Fitting a nanobody to the helical face of a BolA protein

A protein surface that mixes charged and oily groups poses two problems at once. A binder must cover the nonpolar atoms while offering new partners to the polar ones that lose their water. The site considered here, on a BolA family transcriptional regulator from Anaplasmataceae, is such a surface: its helices and adjoining loops set lysines and carboxylates among leucine, isoleucine and methionine.

The target sequence is: MNITQEIEKKINDAINVHHISVIDESGDHAGHHFVSQSATSHIKLIVVSDDFSNMTSLARHKLIYKILEEEIKLIHAISLNLYTQDEYRLNK

The starting nanobody is: QVQLVESGGALVQPGGSLRLSCAASGRTISTFAFRWYRQAPGKEREWVAYIIIILGRTLYEDSVKGRFTISRDDARNTVYLQMNSLKPEDTAVYYCAAWDVYDDSFDDYWGQGTQVTVSS

Here is the predicted structure of the unmutated complex.
Amino acid sequence: MNITQEIEKKINDAINVHHISVIDESGDHAGHHFVSQSATSHIKLIVVSDDFSNMTSLARHKLIYKILEEEIKLIHAISLNLYTQDEYRLNK
Amino acid sequence: QVQLVESGGALVQPGGSLRLSCAASGRTISTFAFRWYRQAPGKEREWVAYIIIILGRTLYEDSVKGRFTISRDDARNTVYLQMNSLKPEDTAVYYCAAWDVYDDSFDDYWGQGTQVTVSS
């Protein structure tokens, strides 16, 4: 299972997900150098869950980082867009 | 202030079972998430199981899924890790950590660890 599939699986197992999108934005020249020294991967993660309803934005980020602790070690940058259903409807 | 105390680590034979406890004091655990980690000699610490108490959700690392069960006892303010079908590769120091799900602080509470050894 690749890193984006692992992320999606872990989040779906950990919270009640209404929508999830895991986008690999690496654009990847580093793939040819990846063999030797540095792997960078840029992931955009959109999660819609009403489990976020009583959480500040910082608490939501903390929860996601805790769930993905192992996967975050393997990627260079992750962008988190974390919404309730109502917030997502407003295109946050 | 929250303190966590792990207990229950022991030497067991392959195929055996063991239950670890993580007893919390200072606050009730209802808004907390707990994680069990383990660290074998010469290896990085790895997560084993989560419980997110307010959400009623549990999560397991693939190598322990089906063998380990995380649970809680609210009356005892304690989280457990039931470990069945133990293998030599489960040998490690096991730690519990906890955080309040609604708190903005990234500070975790940690126990001191309990040794589990699976060997004949």

Residues are numbered sequentially along each chain, not by an antibody scheme. All structures and outcomes here are computed, and none has been confirmed by experiment. Each round mutates the best design so far, called the reference, and is judged against it.

In the starting model, the nanobody's second binding loop, CDR2, lies against target Asn12 to Ile15, while CDR3 covers the region from target Asn54 to Lys66. Binder Arg35 and framework Tyr37 engage target Glu69.

Round 1 puts arginine in place of Tyr50 and proline in place of Asp103. Predicted affinity falls sharply, and no reliable binding pose emerges. In the reference, Tyr50 rests on target Ile67 and the Asp103 backbone hydrogen-bonds to target Lys62. A charge beside isoleucine or a proline constraining CDR3 could each be responsible.

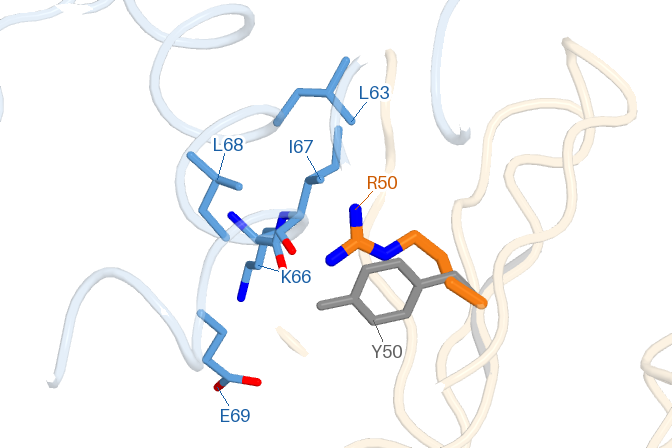
Arginine in place of Tyr50, overlaid on the reference pose near target Ile67, with the old side chain gray, the new one orange and target residues blue. Only one of the repeated predictions is pictured each time, with dashes for its possible hydrogen bonds; some don't hold up in repeat predictions, and the text doesn't count them.

With lysine in place of Arg57 and serine in place of Asp100, round 2 leaves predicted affinity about level, so the reference stays. Lys57 gives up arginine's hydrogen bonds to the target backbone, but still lies against target Ala14 and Ile15 and bonds to Asn16. Binder position 100 reaches target Lys62 through its backbone, which may explain why serine serves.

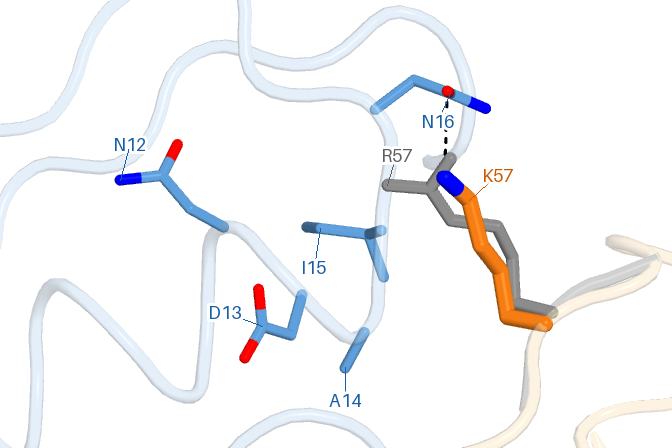
Lysine in place of Arg57, beside target Asn12 to Asn16.

Round 3 tries tyrosine in place of Leu59 and phenylalanine in place of Asp104, and predicted affinity falls steeply. The variant cannot be placed with confidence. Leu59 normally sits against target Asp13 and Ala14, where a ring may fit poorly, and phenylalanine cannot reproduce a side-chain hydrogen bond such as Asp104 makes to target Thr56.

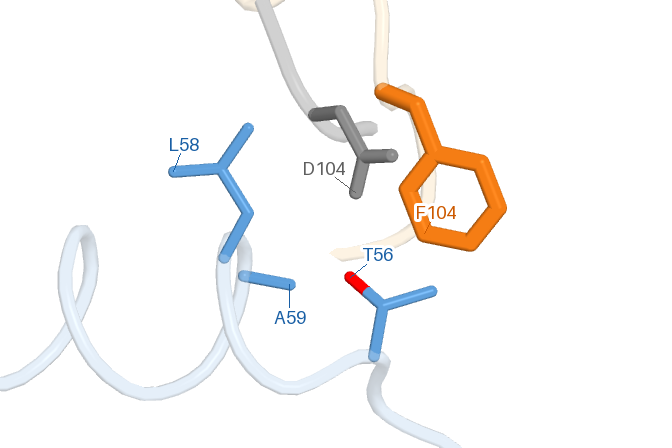
Phenylalanine in place of Asp104, overlaid on the reference pose near target Thr56 and Leu58.

Round 4 combines tyrosine in place of Arg35 with lysine in place of Arg57. Predicted affinity falls. In CDR1, Tyr35 touches target Lys66 but loses arginine's hydrogen bond to that residue's backbone and its salt bridge with target Glu69. Since Lys57 behaves as in round 2, the loss of Arg35 is the likelier cause.

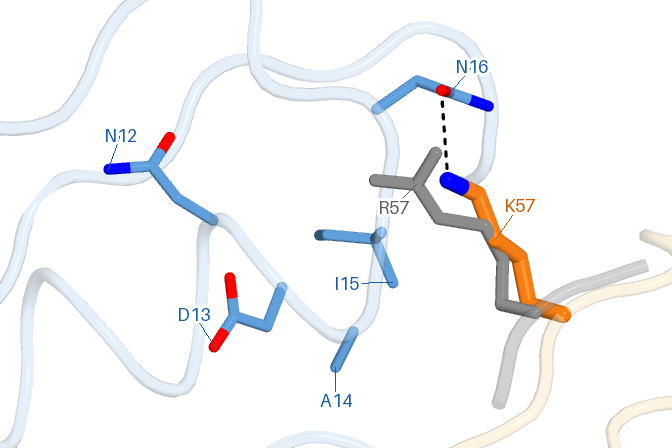
Lysine in place of Arg57, with target Ala14, Ile15 and Asn16.

Threonine in place of Tyr102 and glutamate in place of Asp104, in round 5, bring a large fall in predicted affinity and an uncertain pose. Threonine removes the ring that covers target Asn54 and Met55. Glutamate keeps the charge of Asp104, but its extra methylene may misalign the hydrogen bond to target Thr56.

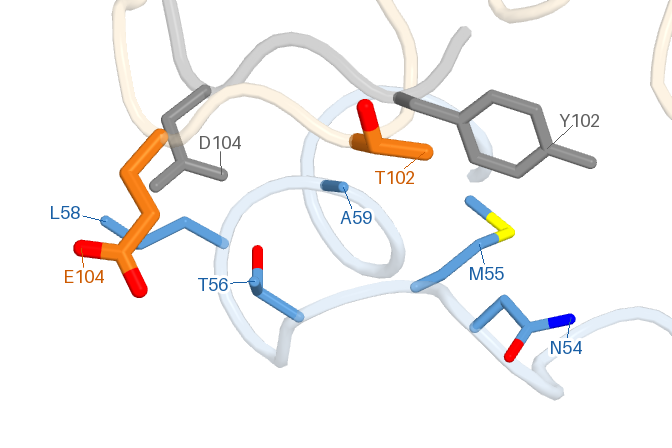
Threonine in place of Tyr102 and glutamate in place of Asp104, near target Asn54 to Thr56.

Round 6 places threonine in place of Asp103 and serine in place of Asp104. Predicted affinity again falls far, with no dependable pose. Two negative charges leave a loop near target Lys62. Because Asp103 binds that lysine through its backbone, shortening residue 104, the partner of target Thr56 and Leu58, may matter more.

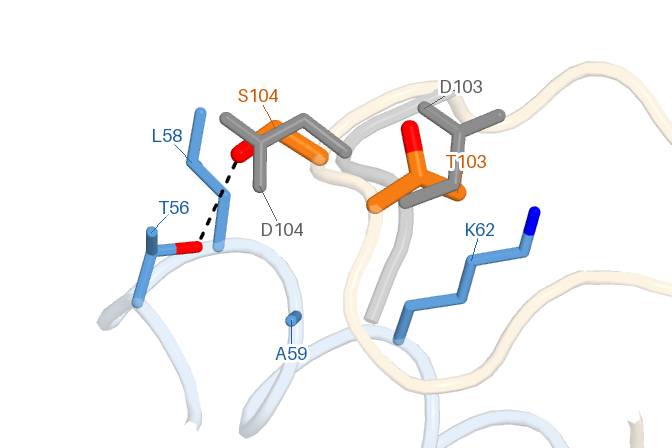
Threonine in place of Asp103 and serine in place of Asp104, near target Thr56 and Lys62.

In round 7, with threonine in place of Leu55 and aspartate in place of Arg57, predicted affinity falls heavily and the pose is unresolved. Arg57 donates hydrogen bonds to the backbone of target Asn12, Ala14 and Ile15, which a carboxylate cannot do. The contact between Leu55 and target Asp51 may also suffer.

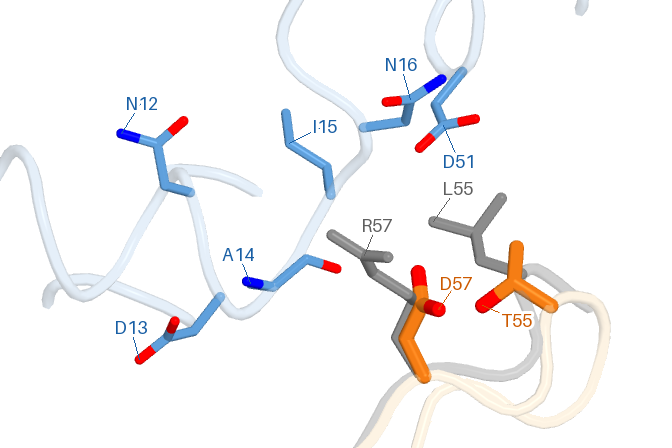
Threonine in place of Leu55 and aspartate in place of Arg57, overlaid on the reference pose near target Ile15 and Asp51.

Round 8 introduces methionine in place of Ile52 and asparagine in place of Thr58. Predicted affinity falls sharply, leaving no trustworthy pose. Ile52 only grazes target Ala14 and Leu63, and Thr58 has no consistent partner, so the contacts do not explain this result.

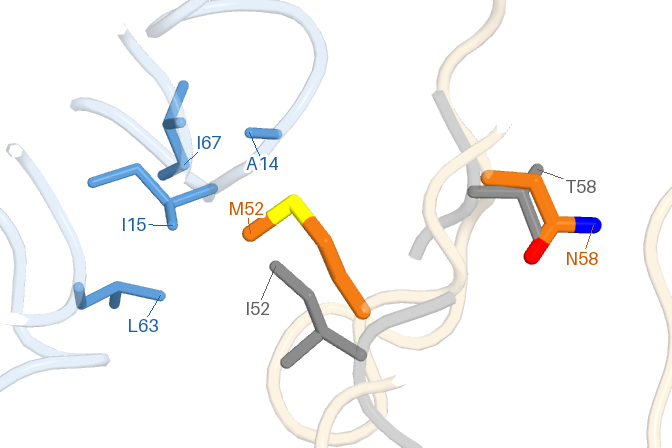
Methionine in place of Ile52 and asparagine in place of Thr58, overlaid on the reference pose near target Ala14 and Leu63.

Asparagine in place of Arg57 and valine in place of Leu59 make up round 9. The fall in predicted affinity is large, and the binding geometry is uncertain. Both CDR2 side chains become shorter, so they may no longer reach the target segment from Asn12 to Ile15.

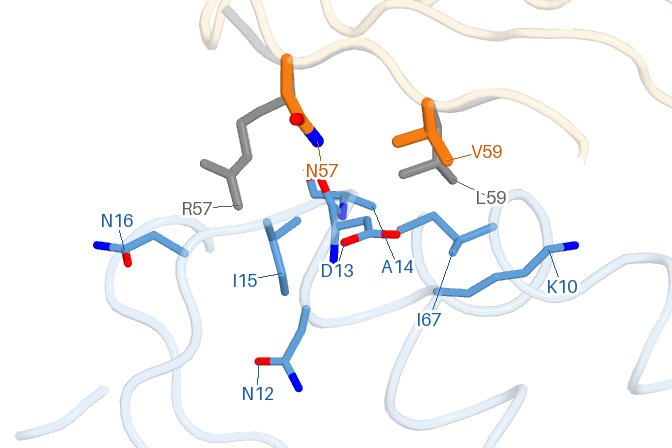
Asparagine in place of Arg57 and valine in place of Leu59, overlaid on the reference pose near target Asn12 to Ile15.

Round 10 uses histidine in place of Arg35 and tyrosine in place of Trp99, and predicted affinity falls steeply, without a credible pose. Histidine, short and mostly neutral, is unlikely to preserve the salt bridge to target Glu69. Tyrosine also alters the ring lying against target Lys62 and Lys66, and the two effects cannot be separated.

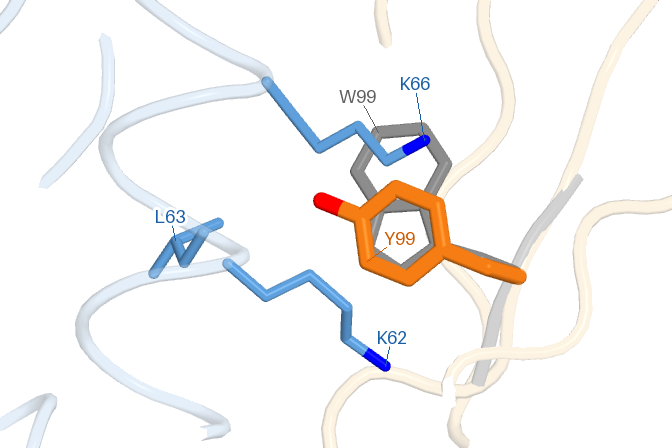
Tyrosine in place of Trp99, overlaid on the reference pose near target Lys62, Leu63 and Lys66.

Round 11 puts isoleucine in place of Val101 and tryptophan in place of Phe106. Predicted affinity rises, and this variant becomes the reference. Whereas Phe106 touches target Leu58 and Lys62, Trp106 lies against Lys62 and Tyr65 and adds a backbone hydrogen bond to that lysine. Ile101 only brushes target Met55, which valine contacts more fully. Elsewhere, binder Trp99 reaches target Leu63 and binder Asp108 pairs with target Lys62, although the backbone bonds from binder Asp100 and Asp103 are lost. Broader aromatic packing may explain the gain, but neither mutation is tested alone.

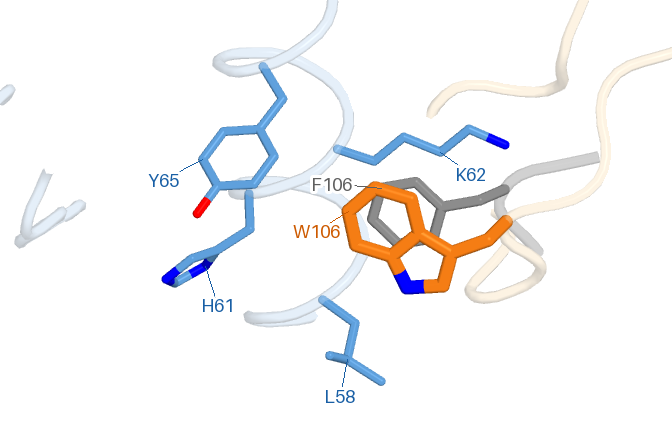
Tryptophan in place of Phe106, among target Leu58, His61, Lys62 and Tyr65.

With tryptophan in place of Tyr50 and tyrosine in place of Arg57, round 12 sees predicted affinity fall far below the reference. No convincing pose is found. The larger ring may crowd target Ile67, and tyrosine is poorly equipped to replace arginine's hydrogen bonds along the target backbone.

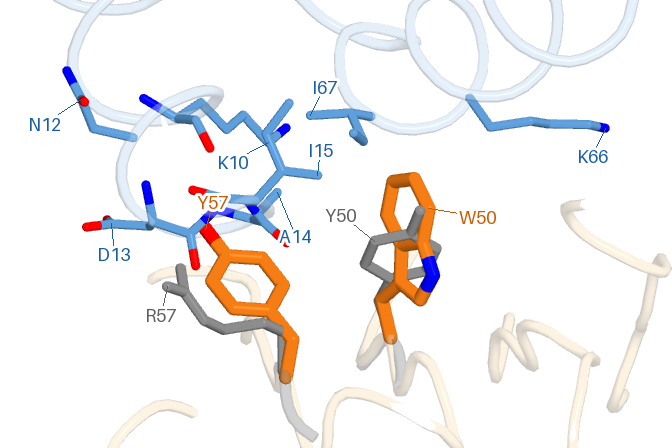
Tryptophan in place of Tyr50 and tyrosine in place of Arg57, overlaid on the reference pose near target Ile15 and Ile67.

Round 13 pairs phenylalanine in place of Trp99 with glycine in place of Tyr102. Predicted affinity falls. Phe99 keeps contact with target Lys62 and Lys66 but not Leu63, while Gly102 leaves target Asn54 and Met55 behind. Binder Arg57 also trades part of its hold on the target backbone for a salt bridge to target Asp51. Glycine plausibly costs both packing and loop rigidity, although this round cannot isolate it.

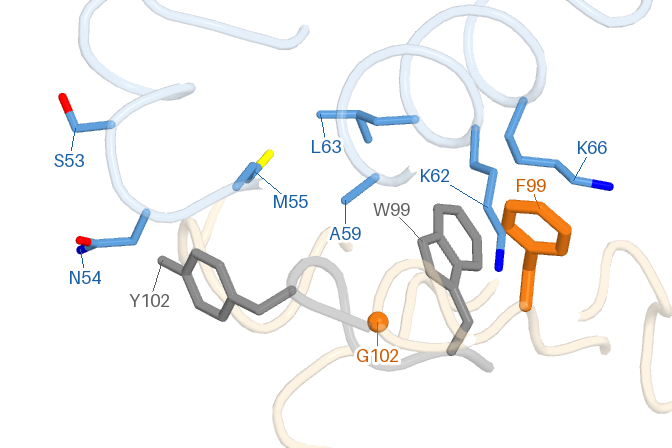
Phenylalanine in place of Trp99 and glycine in place of Tyr102, near target Asn54, Met55 and Lys62.

In round 14, lysine in place of Thr58 and leucine in place of Ile101 leave predicted affinity essentially unchanged, and neither is kept. Lys58 finds no lasting partner. Leu101 nestles against target Met55, Ala59 and Leu63, but binder Tyr37 loses target Glu69 and binder Trp47 loses target Lys10, so gains and losses may cancel.

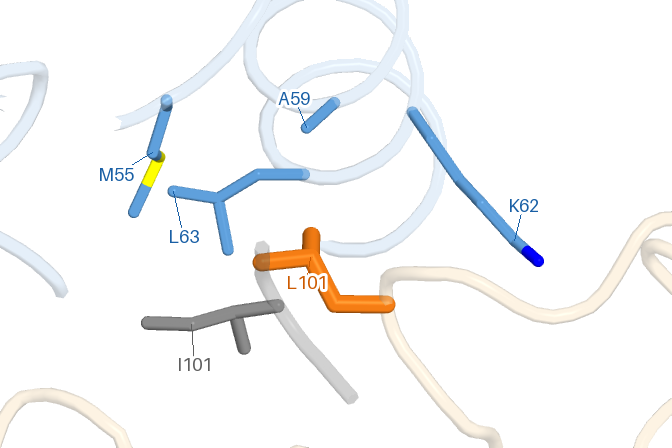
Leucine in place of Ile101, beside target Met55, Ala59 and Leu63.

Round 15 tests histidine in place of Arg57 and arginine in place of Leu59. Predicted affinity falls sharply. His57 still touches target Ala14 and Ile15, but its hydrogen bonding to the backbone is reduced. Arg59 forms a salt bridge with target Glu6, yet gives up leucine's packing on target Asp13 and Ala14 and brings positive charge near target Lys9 and Lys10. The new ion pair apparently cannot repay these costs.

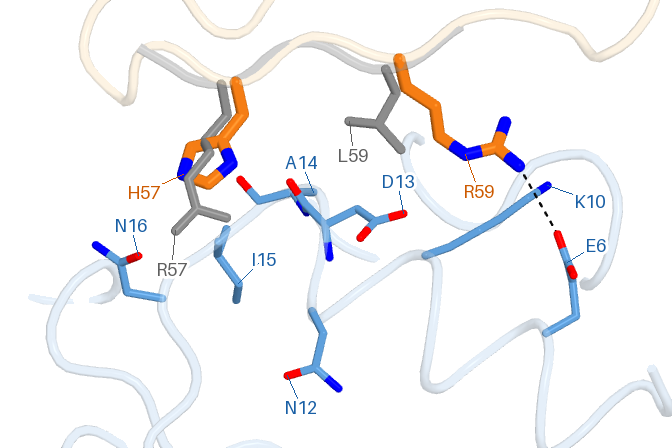
Histidine in place of Arg57 and arginine in place of Leu59, near target Glu6, Lys10 and Ala14.

Valine in place of Ile52 and tryptophan in place of Ser105 follow in round 16, and predicted affinity falls greatly, with the pose in doubt. Ile52 makes only glancing contacts, and Ser105 binds target Lys62 through its backbone. A bulky indole might distort CDR3, but the contacts offer no firm explanation.

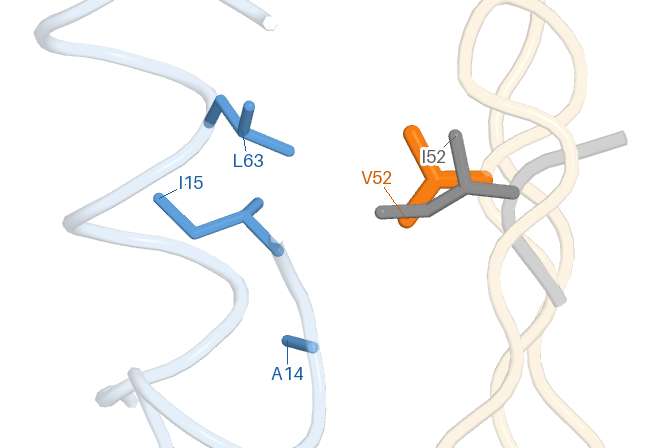
Valine in place of Ile52, near target Ala14, Ile15 and Leu63.

Round 17 combines phenylalanine in place of Trp99 with glutamate in place of Ser105. Predicted affinity rises sharply, and both mutations enter the reference. Phe99 lies against target Lys62, Leu63 and Lys66, as tryptophan does, and Glu105 retains the backbone bond to Lys62. Binder Arg35 now packs against target Lys66 despite their like charges, and binder Ile52 meets target Ala14, while binder Asp108 loses its salt bridge to target Lys62. These modest shifts do not fully explain so large a gain. The smaller ring may seat better, and added negative charge may suit the lysine-bearing helix. Phenylalanine's presence here also points toward Gly102 as the problem in round 13.

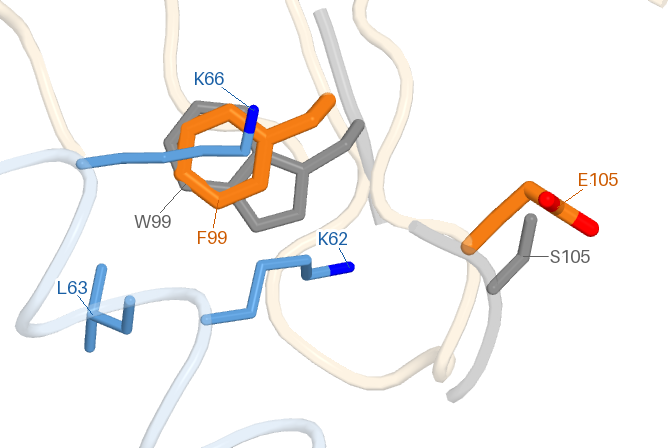
Phenylalanine in place of Trp99 and glutamate in place of Ser105, with target Lys62, Leu63 and Lys66.

Round 18 puts glutamine in place of Phe99 and phenylalanine in place of Trp106, and predicted affinity falls steeply. Gln99 hardly reaches target Lys62 and Lys66, while Phe106 touches those lysines but loses target His61 and Tyr65. The nanobody shifts, breaking the salt bridge from its Arg35 to target Glu69. A flexible amide is probably a poor substitute for a ring against leucine and the hydrocarbon stems of lysines.

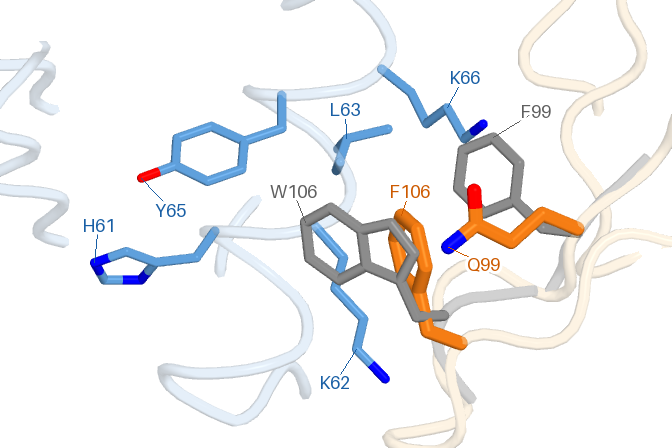
Glutamine in place of Phe99 and phenylalanine in place of Trp106, near target Lys62, Tyr65 and Lys66.

With threonine in place of Asp103 and phenylalanine in place of Trp106, predicted affinity holds steady in round 19, and the reference is retained. Thr103 loses a salt bridge to target Lys62 but keeps the backbone bond, and Phe106 covers target Lys62, Tyr65 and Lys66. This tolerance implicates Gln99 in round 18 and, less directly, Ser104 in round 6.

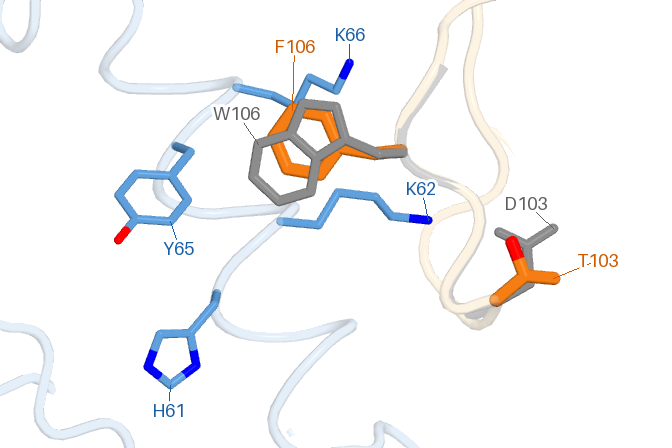
Threonine in place of Asp103 and phenylalanine in place of Trp106, near target His61, Lys62 and Tyr65.

The best design overall is that of round 17, which differs from the start by Phe99, Ile101, Glu105 and Trp106. Its interface is modelled with confidence, and its predicted affinity is far above that of the starting nanobody.

Its sequence is: QVQLVESGGALVQPGGSLRLSCAASGRTISTFAFRWYRQAPGKEREWVAYIIIILGRTLYEDSVKGRFTISRDDARNTVYLQMNSLKPEDTAVYYCAAFDIYDDEWDDYWGQGTQVTVSS

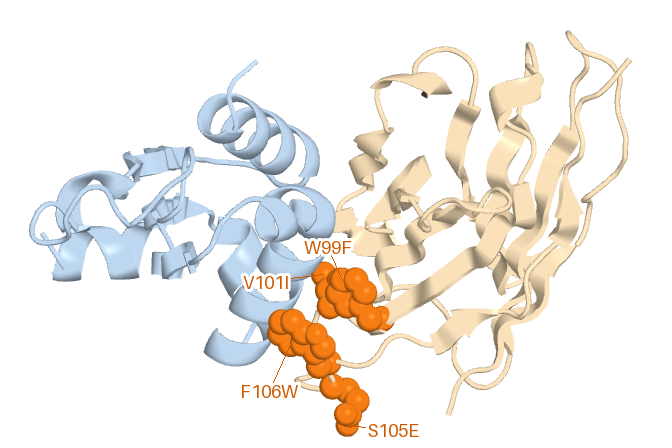
The whole final complex, with the target pale blue, the binder pale orange and side chains that differ from the start as orange spheres.

The predictions favor a binder that lays aromatic rings along the target helix from Lys62 to Lys66: phenylalanine at binder position 99, best seen together with glutamate at 105, and tryptophan or phenylalanine at 106. An acidic CDR3 offers backbone hydrogen bonds to target Lys62 and tolerates small polar side chains at 100 and 103, while 101 accepts isoleucine or leucine. Around this center, the favored binder keeps Arg35 for target Glu69, Tyr50 for target Ile67, Tyr102 for target Asn54 and Met55, and Asp104 for target Thr56. In CDR2 it needs a long, positive hydrogen-bond donor at 57, accompanied by Ile52 and Leu59.

The predictions disfavor glutamine at binder position 99, small residues at 102, replacement of Arg35 or Asp104, short or aromatic residues at 57, and positive charge at 59 beside the target's lysines. Because the mutations all come in pairs, each of these preferences remains an inference.